Substitutions in a nanobody designed against PTPN20

The starting design was a 124-residue nanobody that lay along a strand and against neighbouring helices of human tyrosine-protein phosphatase non-receptor type 20 (PTPN20). All structures and changes in binding were computed, and none was checked by experiment.

Target sequence: IMQEFMALELKNLPGEFNSGNQPSNREKNRYRDILPYDSTRVPLGKSKDYINASYIRIVNCGEEYFYIATQGPLLSTIDDFWQMVLENNSNVIAMITREIEGGIIKCYHYWPISLKKPLELKHFRVFLENYQILQYFIIRMFQVVEKSTGTSHSVKQLQFTKWPDHGTPASADSFIKYIRYARKSHLTGPMVVHCSAGIGRTGVFLCVDVVFCAIVKNCSFNIMDIVAQMREQRSGMVQTKEQYHFCYDIVLEV

Starting nanobody: QVQLQESGGGLVQPGGSLRLSCAASGFTFSSYRMSWVRQAPGEGREWVSGISSSGGSTDYADSVKGRFTIARDNVKNTLYLLMDSLKSDDTAVYYCAKEARNTVADLKDHFDSWGQGTQVTVSS

Predicted complex (target, then binder):
């Protein structure tokens, strides 16, 4: 396991970060050194505007699993985030962080605060239709209305709330239940998955989701290969050796 | 058919106590984790507390820790919630919920059976 992680860390991947490094886009990045590759970044609109987000396609046993890995939205990027979700027809957002952890803002509250008042965006209105607070995660149902057409889009957000401030969960069971519910909830478009930077916890989610799908289909899988595929499409996916080990720990739990 | 019937709700003053009960039938009660879930008027559902199939492990939402106690009696097929130091924010319909079994091979909902609920009102 450790030797696999070190081999992944030492691999020299070609790719450029020109769009994320432009001075006009600097304020759109939560972490200045965690950027999407130009070749896989998610464009916004016809002008292909910038958001810190990457398309991830993972192939295993002839099946393709499609995701958007992204940072936790900033106050200044909330409009862009919802535009990305809607332009890609995504119906699931997996959020693997609390808004504040250890006194530090990890992700802005990019959704409507209550059932009573919608979030007003430039081109959209986002309604919170319902929510459920479960032991380990929160389910939020949104209706997003495009102002110009009146067209409605349903989006389910799943916020995992029990990732510890340091390390990885002591028990895999809660995260397993979360991932399975997210997969069951998926209907259209890529799953949008984020934590704070969009590479650590996000990488673990993607890896384990692919593994679980492989097990359901009675297919083989290779965690090192899955992580390698992700890293080709967003730099540094599965950020630490502890997170990499946790991917194996989850598989052993099943 | 799985049946869950809650009882024990009512009107109490702040600082008061109640004991909720949930009679279970139609399944092997001792084989499943059970939870209490509540829903206040105009709000979403909120998980309150859960208990392992044997009763050896319990957990609580932060909002009720130290005030509520979950318990089960596997001989009587009954789930309990002892609520102490009640606050106006505890006003809700309280539901007994059976957790679904999770396996990697099966994609299942978190809860697969619910009771009709019992009203708890804490008036100031």
């Amino acid at each position: 396991i450790m030797q696999e992680f070190m081999a992944l860390e030492l691999k020299n991947l070609p790719g450029e970060f020109n769009s994320g490094n432009q001075p006009s886009n600097r304020e759109k990045n939560r972490y200045r050194d965690i950027l999407p590759y130009d070749s896989t970044r998610v464009p916004l609109g016809k002008s292909k505007d910038y958001i810190n987000a990457s398309y991830i396609r993972i192939v295993n046993c002839g099946e393709e699993y499609f995701y958007i890995a992204t940072q936790g939205p900033l106050l200044s990027t909330i409009d862009d985030f919802w535009q990305m979700v809607l332009e890609n027809n995504s119906n699931v957002i997996a959020m693997i962080t609390r808004e504040i952890e250890g006194g530090i803002i990890k992700c802005y509250h990019y959704w409507p605060i209550s059932l009573k008042k919608p979030l007003e965006l430039k081109h959209f209105r986002v309604f919170l239709e319902n929510y459920q607070i479960l032991q380990y995660f929160i389910i939020r149902m949104f209706q997003v209305v495009e102002k110009s057409t009146g067209t409605s889009h349903s989006v389910k957000q799943l916020q995992f709330t029990k990732w510890p401030d340091h390390g990885t969960p002591a028990s895999a069971d809660s995260f397993i239940k979360y991932i399975r519910y997210a997969r069951k909830s998926h209907l259209t478009g890529p799953m949008v998955v984020h934590c704070s930077a969009g590479i650590g916890r996000t990488g673990v989610f993607l890896c384990v989701d692919v593994v679980f799908c492989a097990i359901v289909k009675n297919c083989s899988f290779n965690i090192m290969d899955i992580v390698a595929q992700m890293r080709e499409q967003r730099s540094g996916m599965v950020q630490t050796k502890e997170q990499y080990h946790f991917c194996y720990d989850i598989v052993l739990e099943v | 058919q799985v049946q869950l019937q809650e009882s024990g709700g009512g009107l109490v003053q702040p600082g008061g106590s109640l004991r909720l009960s949930c009679a279970a039938s139609g399944f092997t009660f001792s084989s499943y984790r059970m939870s209490w879930v509540r829903q206040a008027p105009g709000e979403g559902r909120e998980w309150v507390s859960g208990i392992s199939s044997s009763g050896g492990s319990t957990d609580y939402a932060d909002s009720v820790k130290g005030r509520f106690t979950i318990a089960r009696d596997n001989v009587k097929n009954t789930l309990y919630l002892l609520m102490d130091s009640l606050k106006s924010d505890d006003t809700a319909v309280y539901y007994c919920a059976k957790e679904a079994r999770n396996t990697v091979a099966d994609l299942k909902d978190h809860f697969d059976s619910w009771g009709q609920g019992t009203q708890v009102t804490v008036s100031s």

Numbering runs sequentially along each chain, without an antibody scheme. Nanobody framework residues E43 to W47 met target residues Y131 to Q135, partly through backbone hydrogen bonds. The third complementarity-determining loop, CDR3, faced the helices, where its E99 and D109 formed salt bridges with target K177 and K184, respectively. Every substitution below lay in CDR3, and each mutant was built from and compared with the template, the best design up to that point.

A105Y replaced an alanine that only grazed target V216. It produced tighter predicted binding and became the template. The tyrosine rested against target I215 and V216, suggesting that its ring covered a hydrophobic helical surface that a methyl group could hardly reach.

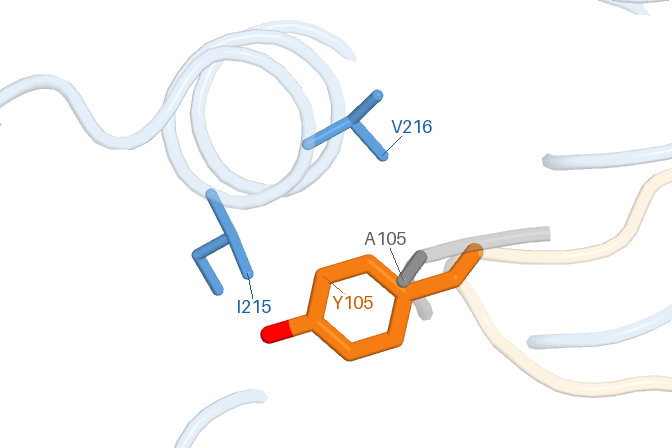
A105Y is shown beside target I215 and V216, with the old side chain gray, the new one orange and target residues blue. Throughout, dashed lines are the polar contacts of just the one model drawn; only those that persist from model to model count as bonds in the text.

E99R reversed the charge of a glutamate that, in this template, only brushed target K177. The prediction was a large setback, and the mutant was dropped. It could not be placed confidently on the target, perhaps because the arginine and that lysine repelled each other.

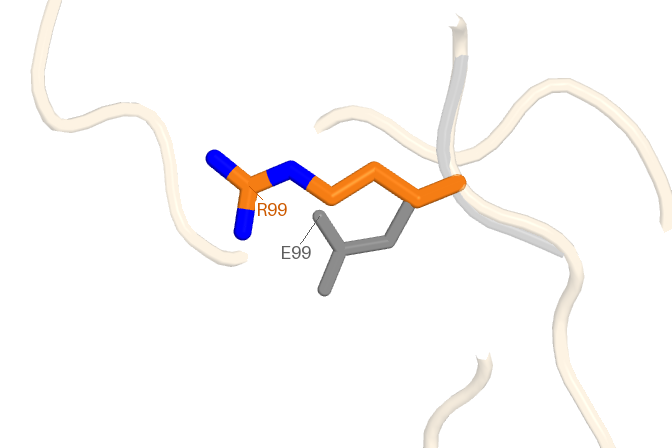
E99R is shown with the old binder overlaid on the new pose and no target residue near enough to draw.

L107Y changed a leucine that lay against target R180 and K184. The mutant was classed as strongly reducing predicted affinity, so leucine stayed. The tyrosine met target K177 and Y181 and made a backbone hydrogen bond to K184, while nanobody V104 ceded its contacts with target R180 and F212 to Y105. The larger ring probably pushed the loop out of its former fit.

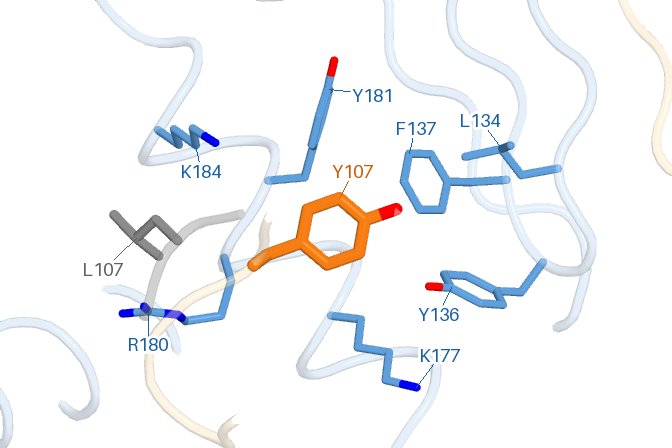
L107Y is shown among target residues including K177, R180, Y181 and K184.

N102A shortened an asparagine that had no lasting contact with the target. Relative to the template, it was predicted to bind about the same, and it was not kept. Alanine found no partner either, suggesting that the amide had contributed little.

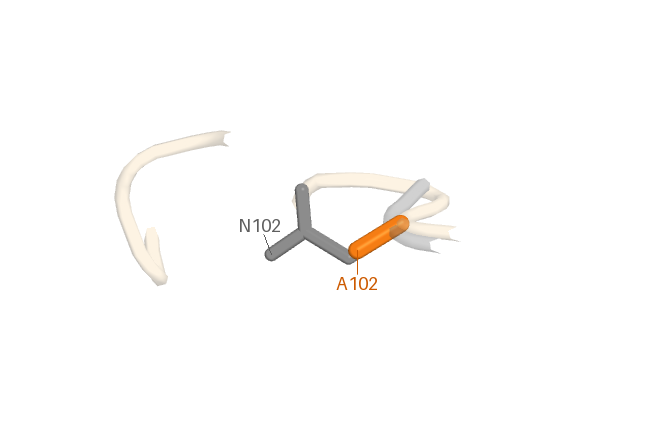
N102A is shown with no target residue close enough to draw.

N102W put tryptophan at the same unengaged position. With it in place, predicted binding rose, and this mutant became the template. The indole settled against target I176 and K177. Since alanine had been neutral, the gain probably came from reaching new surface on the helix, more than from removing asparagine.

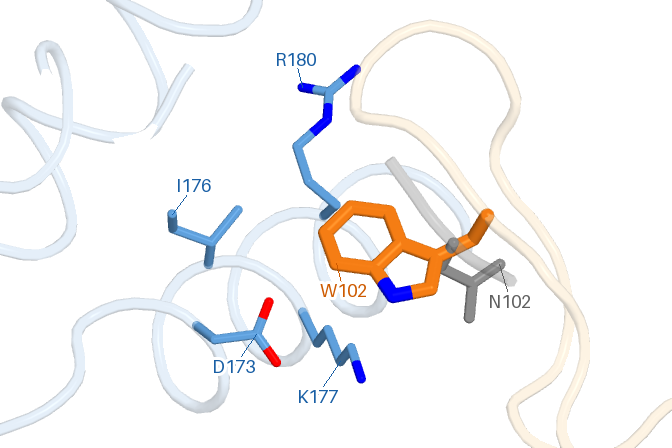
N102W is shown with target D173, I176, K177 and R180.

D109M replaced the aspartate that formed a salt bridge with target K184. It produced far weaker predicted binding and was set aside. No reliable pose emerged. An uncharged methionine cannot form that bridge, which may have helped hold the loop in place.

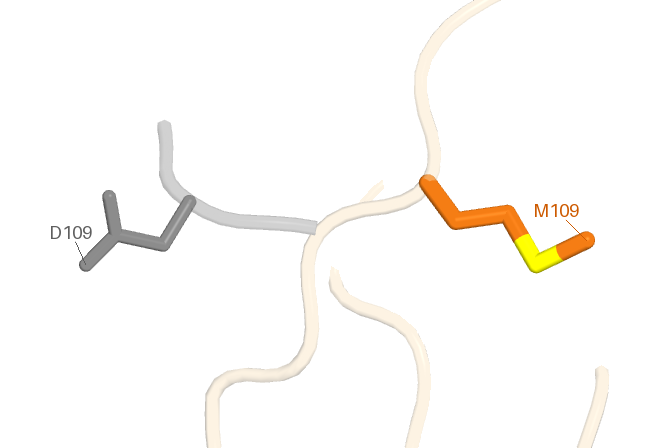
D109M is shown with the old binder superimposed on the new pose and no target residue in drawing range.

V104L + D109E lengthened two side chains. V104 had touched target F212 and V254 and made a backbone hydrogen bond to R180, while D109 had paired with target K184. The prediction was a slight improvement, and both were carried forward. Leucine kept the valine's contacts and added packing against target R180, I215 and V216; glutamate kept the bridge and added a hydrogen bond to target Y181. Fuller hydrophobic packing or the acid's longer reach could have helped, but their shares could not be separated.

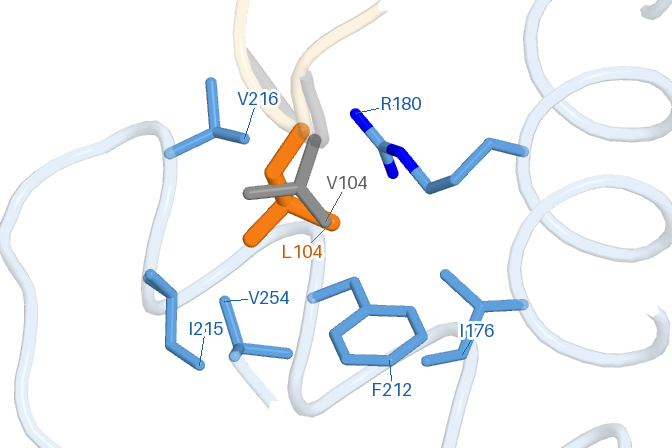
V104L is shown with target I176, R180, F212, I215, V216 and V254.

K108R exchanged a lysine that scarcely reached target K184 for another basic residue. The mutant was classed as lowering predicted affinity and was discarded. Arginine only skimmed target Y181 and K184. Elsewhere, nanobody L104 lost its hydrogen bond to target R180 and nanobody F111 its packing on target L134, although contacts formed with target Q132 and F137. A bulkier cation may have suited this basic surface poorly.

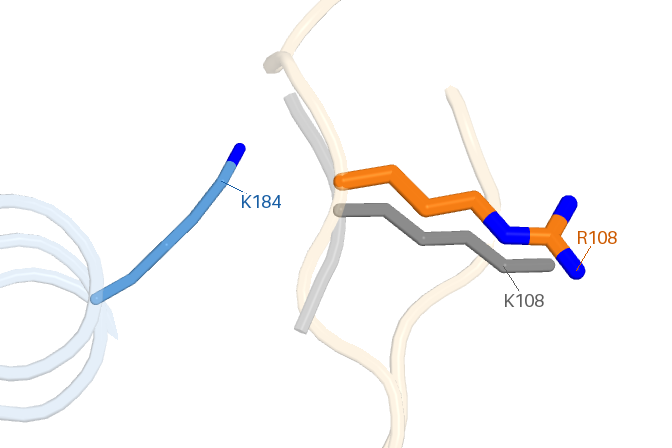
K108R is shown next to target K184.

L104D put an acid in place of the leucine nestled among target R180, F212, I215, V216 and V254. It was expected to bind far worse than the template, which was retained. Aspartate held no steady contact, and nanobody W102 moved onto target F212 and V254. Despite the nearby arginine, this largely hydrophobic patch probably could not repay the cost of stripping water from a carboxylate.

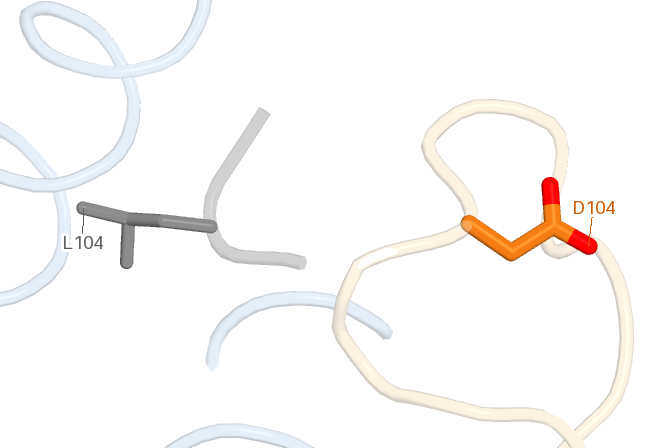
L104D is shown with the old binder laid over the new pose and no target residue near enough to include.

L104V + E109H shortened that same leucine and replaced the glutamate bonded to target Y181 and K184. With both in place, predicted binding fell sharply, and neither was kept. The pose was uncertain. Because earlier templates had accommodated valine, loss of the acid was the likelier cause, though histidine was not tested alone.

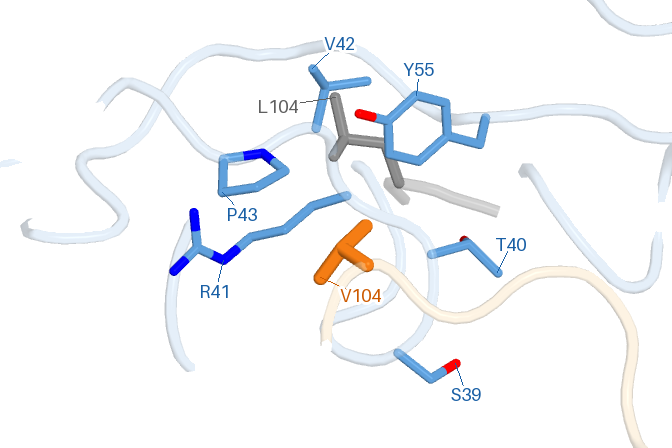
L104V is shown with the old binder overlaid on the new pose, beside target S39, T40, R41, V42, P43 and Y55.

K108P replaced the lysine at the fringe of target K184. It produced tighter predicted binding and became the template. Proline itself hardly touched K184, but nanobody L107 gained a backbone hydrogen bond to it, and nanobody H110 gained packing and a hydrogen bond with target K177. Proline may have favoured a useful loop shape, relieved charge repulsion, or both. The contacts lost with K108R were lost here too, so they alone could not explain that earlier result.

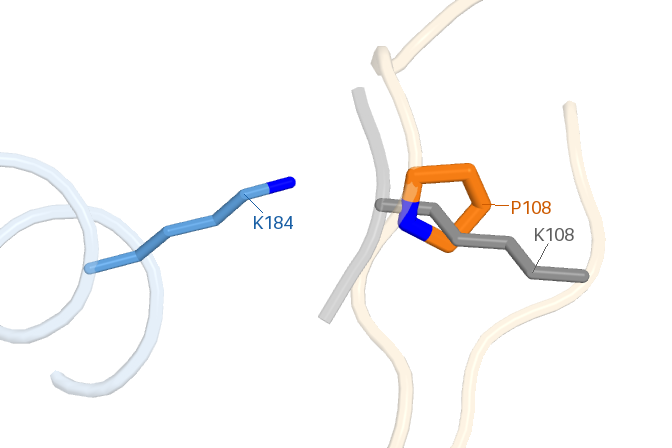
K108P is shown alongside target K184.

H110K changed the histidine that lay against target L134 and K177 and hydrogen-bonded to the latter. The predicted result was a large setback, leaving the template unchanged. No dependable pose was found. Lysine removed a flat ring and brought a positive charge toward target K177, and either could have been costly.

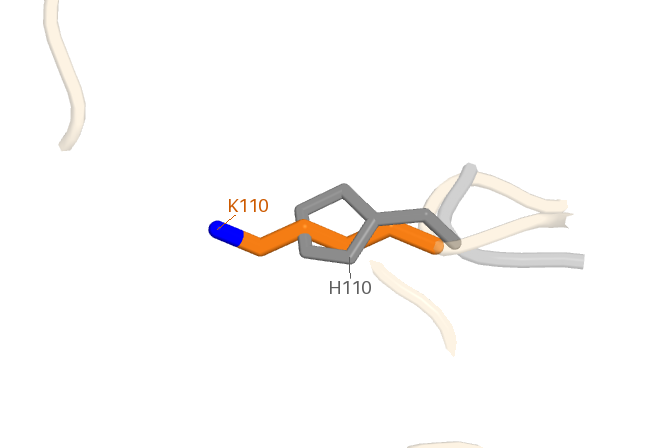
H110K is shown with the old binder superimposed on the new pose and no target residue close enough to appear.

F111L altered a phenylalanine in light contact with target L134. The mutant was classed as reducing predicted affinity, and phenylalanine was retained. Leucine made no lasting contact. Nanobody L104 slipped off target I215 and V216, and nanobody H110 lost its hydrogen bond to target K177, although nanobody E99 regained its salt bridge. The phenyl ring may have supported the loop's shape.

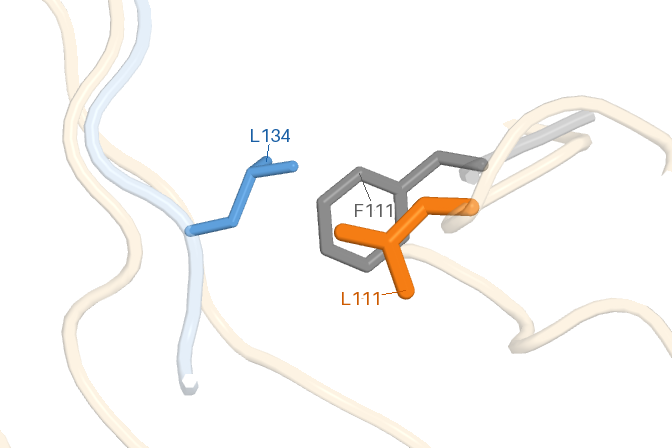
F111L is shown with target L134.

H110Y put a larger ring in place of the histidine touching target L134 and K177. The mutant was predicted to bind better than the template and replaced it. Tyrosine kept both packing partners, added target F137 and Y181, and made a backbone hydrogen bond to Y181. Nanobody E99, P108 and F111 also gained contacts with target K177, Y181 and L134, respectively. The ring probably filled the space beside the helix more completely.

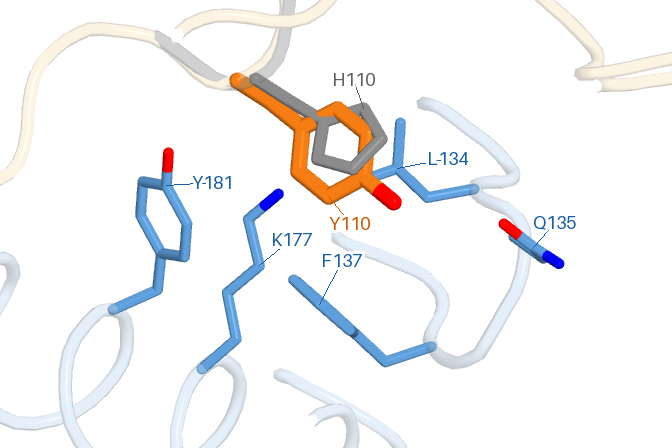
H110Y is shown with target L134, Q135, F137, K177 and Y181.

E109W + Y110F replaced a glutamate that by then only grazed target Y181 and K184, and the tyrosine lodged among target L134, F137, K177 and Y181. With this pair in place, predicted binding fell, and the template stood. Tryptophan barely reached target K184. Phenylalanine kept most of the packing but lost target K177 and the backbone bond to Y181, and nanobody E99 lost its salt bridge. The missing acid, the added bulk or the missing hydroxyl could each have contributed.

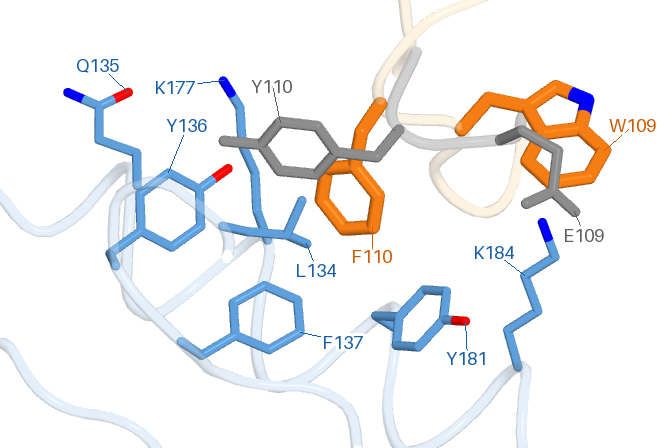
E109W + Y110F is shown among target residues including L134, F137, K177, Y181 and K184.

The best design overall was therefore the H110Y template, which carried N102W + V104L + A105Y + K108P + D109E + H110Y. It was predicted to bind far better than the start, with a confidently modelled interface.

Final nanobody: QVQLQESGGGLVQPGGSLRLSCAASGFTFSSYRMSWVRQAPGEGREWVSGISSSGGSTDYADSVKGRFTIARDNVKNTLYLLMDSLKSDDTAVYYCAKEARWTLYDLPEYFDSWGQGTQVTVSS

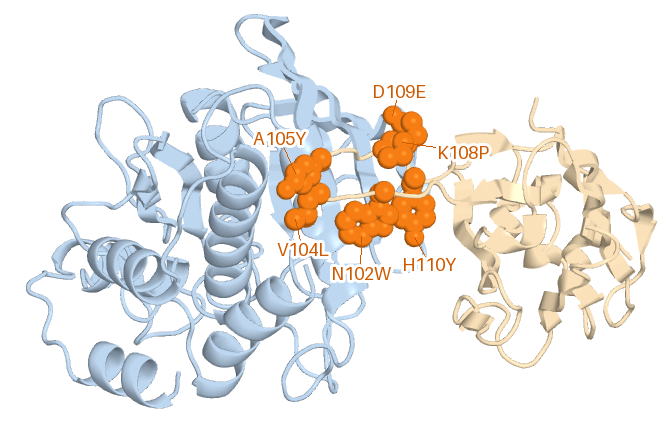
The final complex is shown with the target pale blue, the binder pale orange and the side chains that differ from the start as orange spheres.

Against this target, the predictions favoured a nanobody whose framework paired with the strand at target Y131 and I133 while CDR3 covered the helices with hydrophobic side chains. Tryptophan at 102 suited target I176 and K177, leucine at 104 and tyrosine at 105 shared the patch around target F212, I215 and V216, and tyrosine at 110 spanned target L134, F137, K177 and Y181. Leucine was preferred at 107, against target R180 and K184. Proline at 108 and phenylalanine at 111 seemed to support the loop, and acids at 99 and 109 complemented the basic helix, although the salt bridge from 109 did not persist in the final model.

The predictions argued against positive charge at nanobody positions 99, 108 and 110, an acid at 104, and giving up the acid at 109. Added bulk was favoured where it reached uncovered surface, as at 102 and 105, but disfavoured at 107, where it appeared to disturb an existing fit.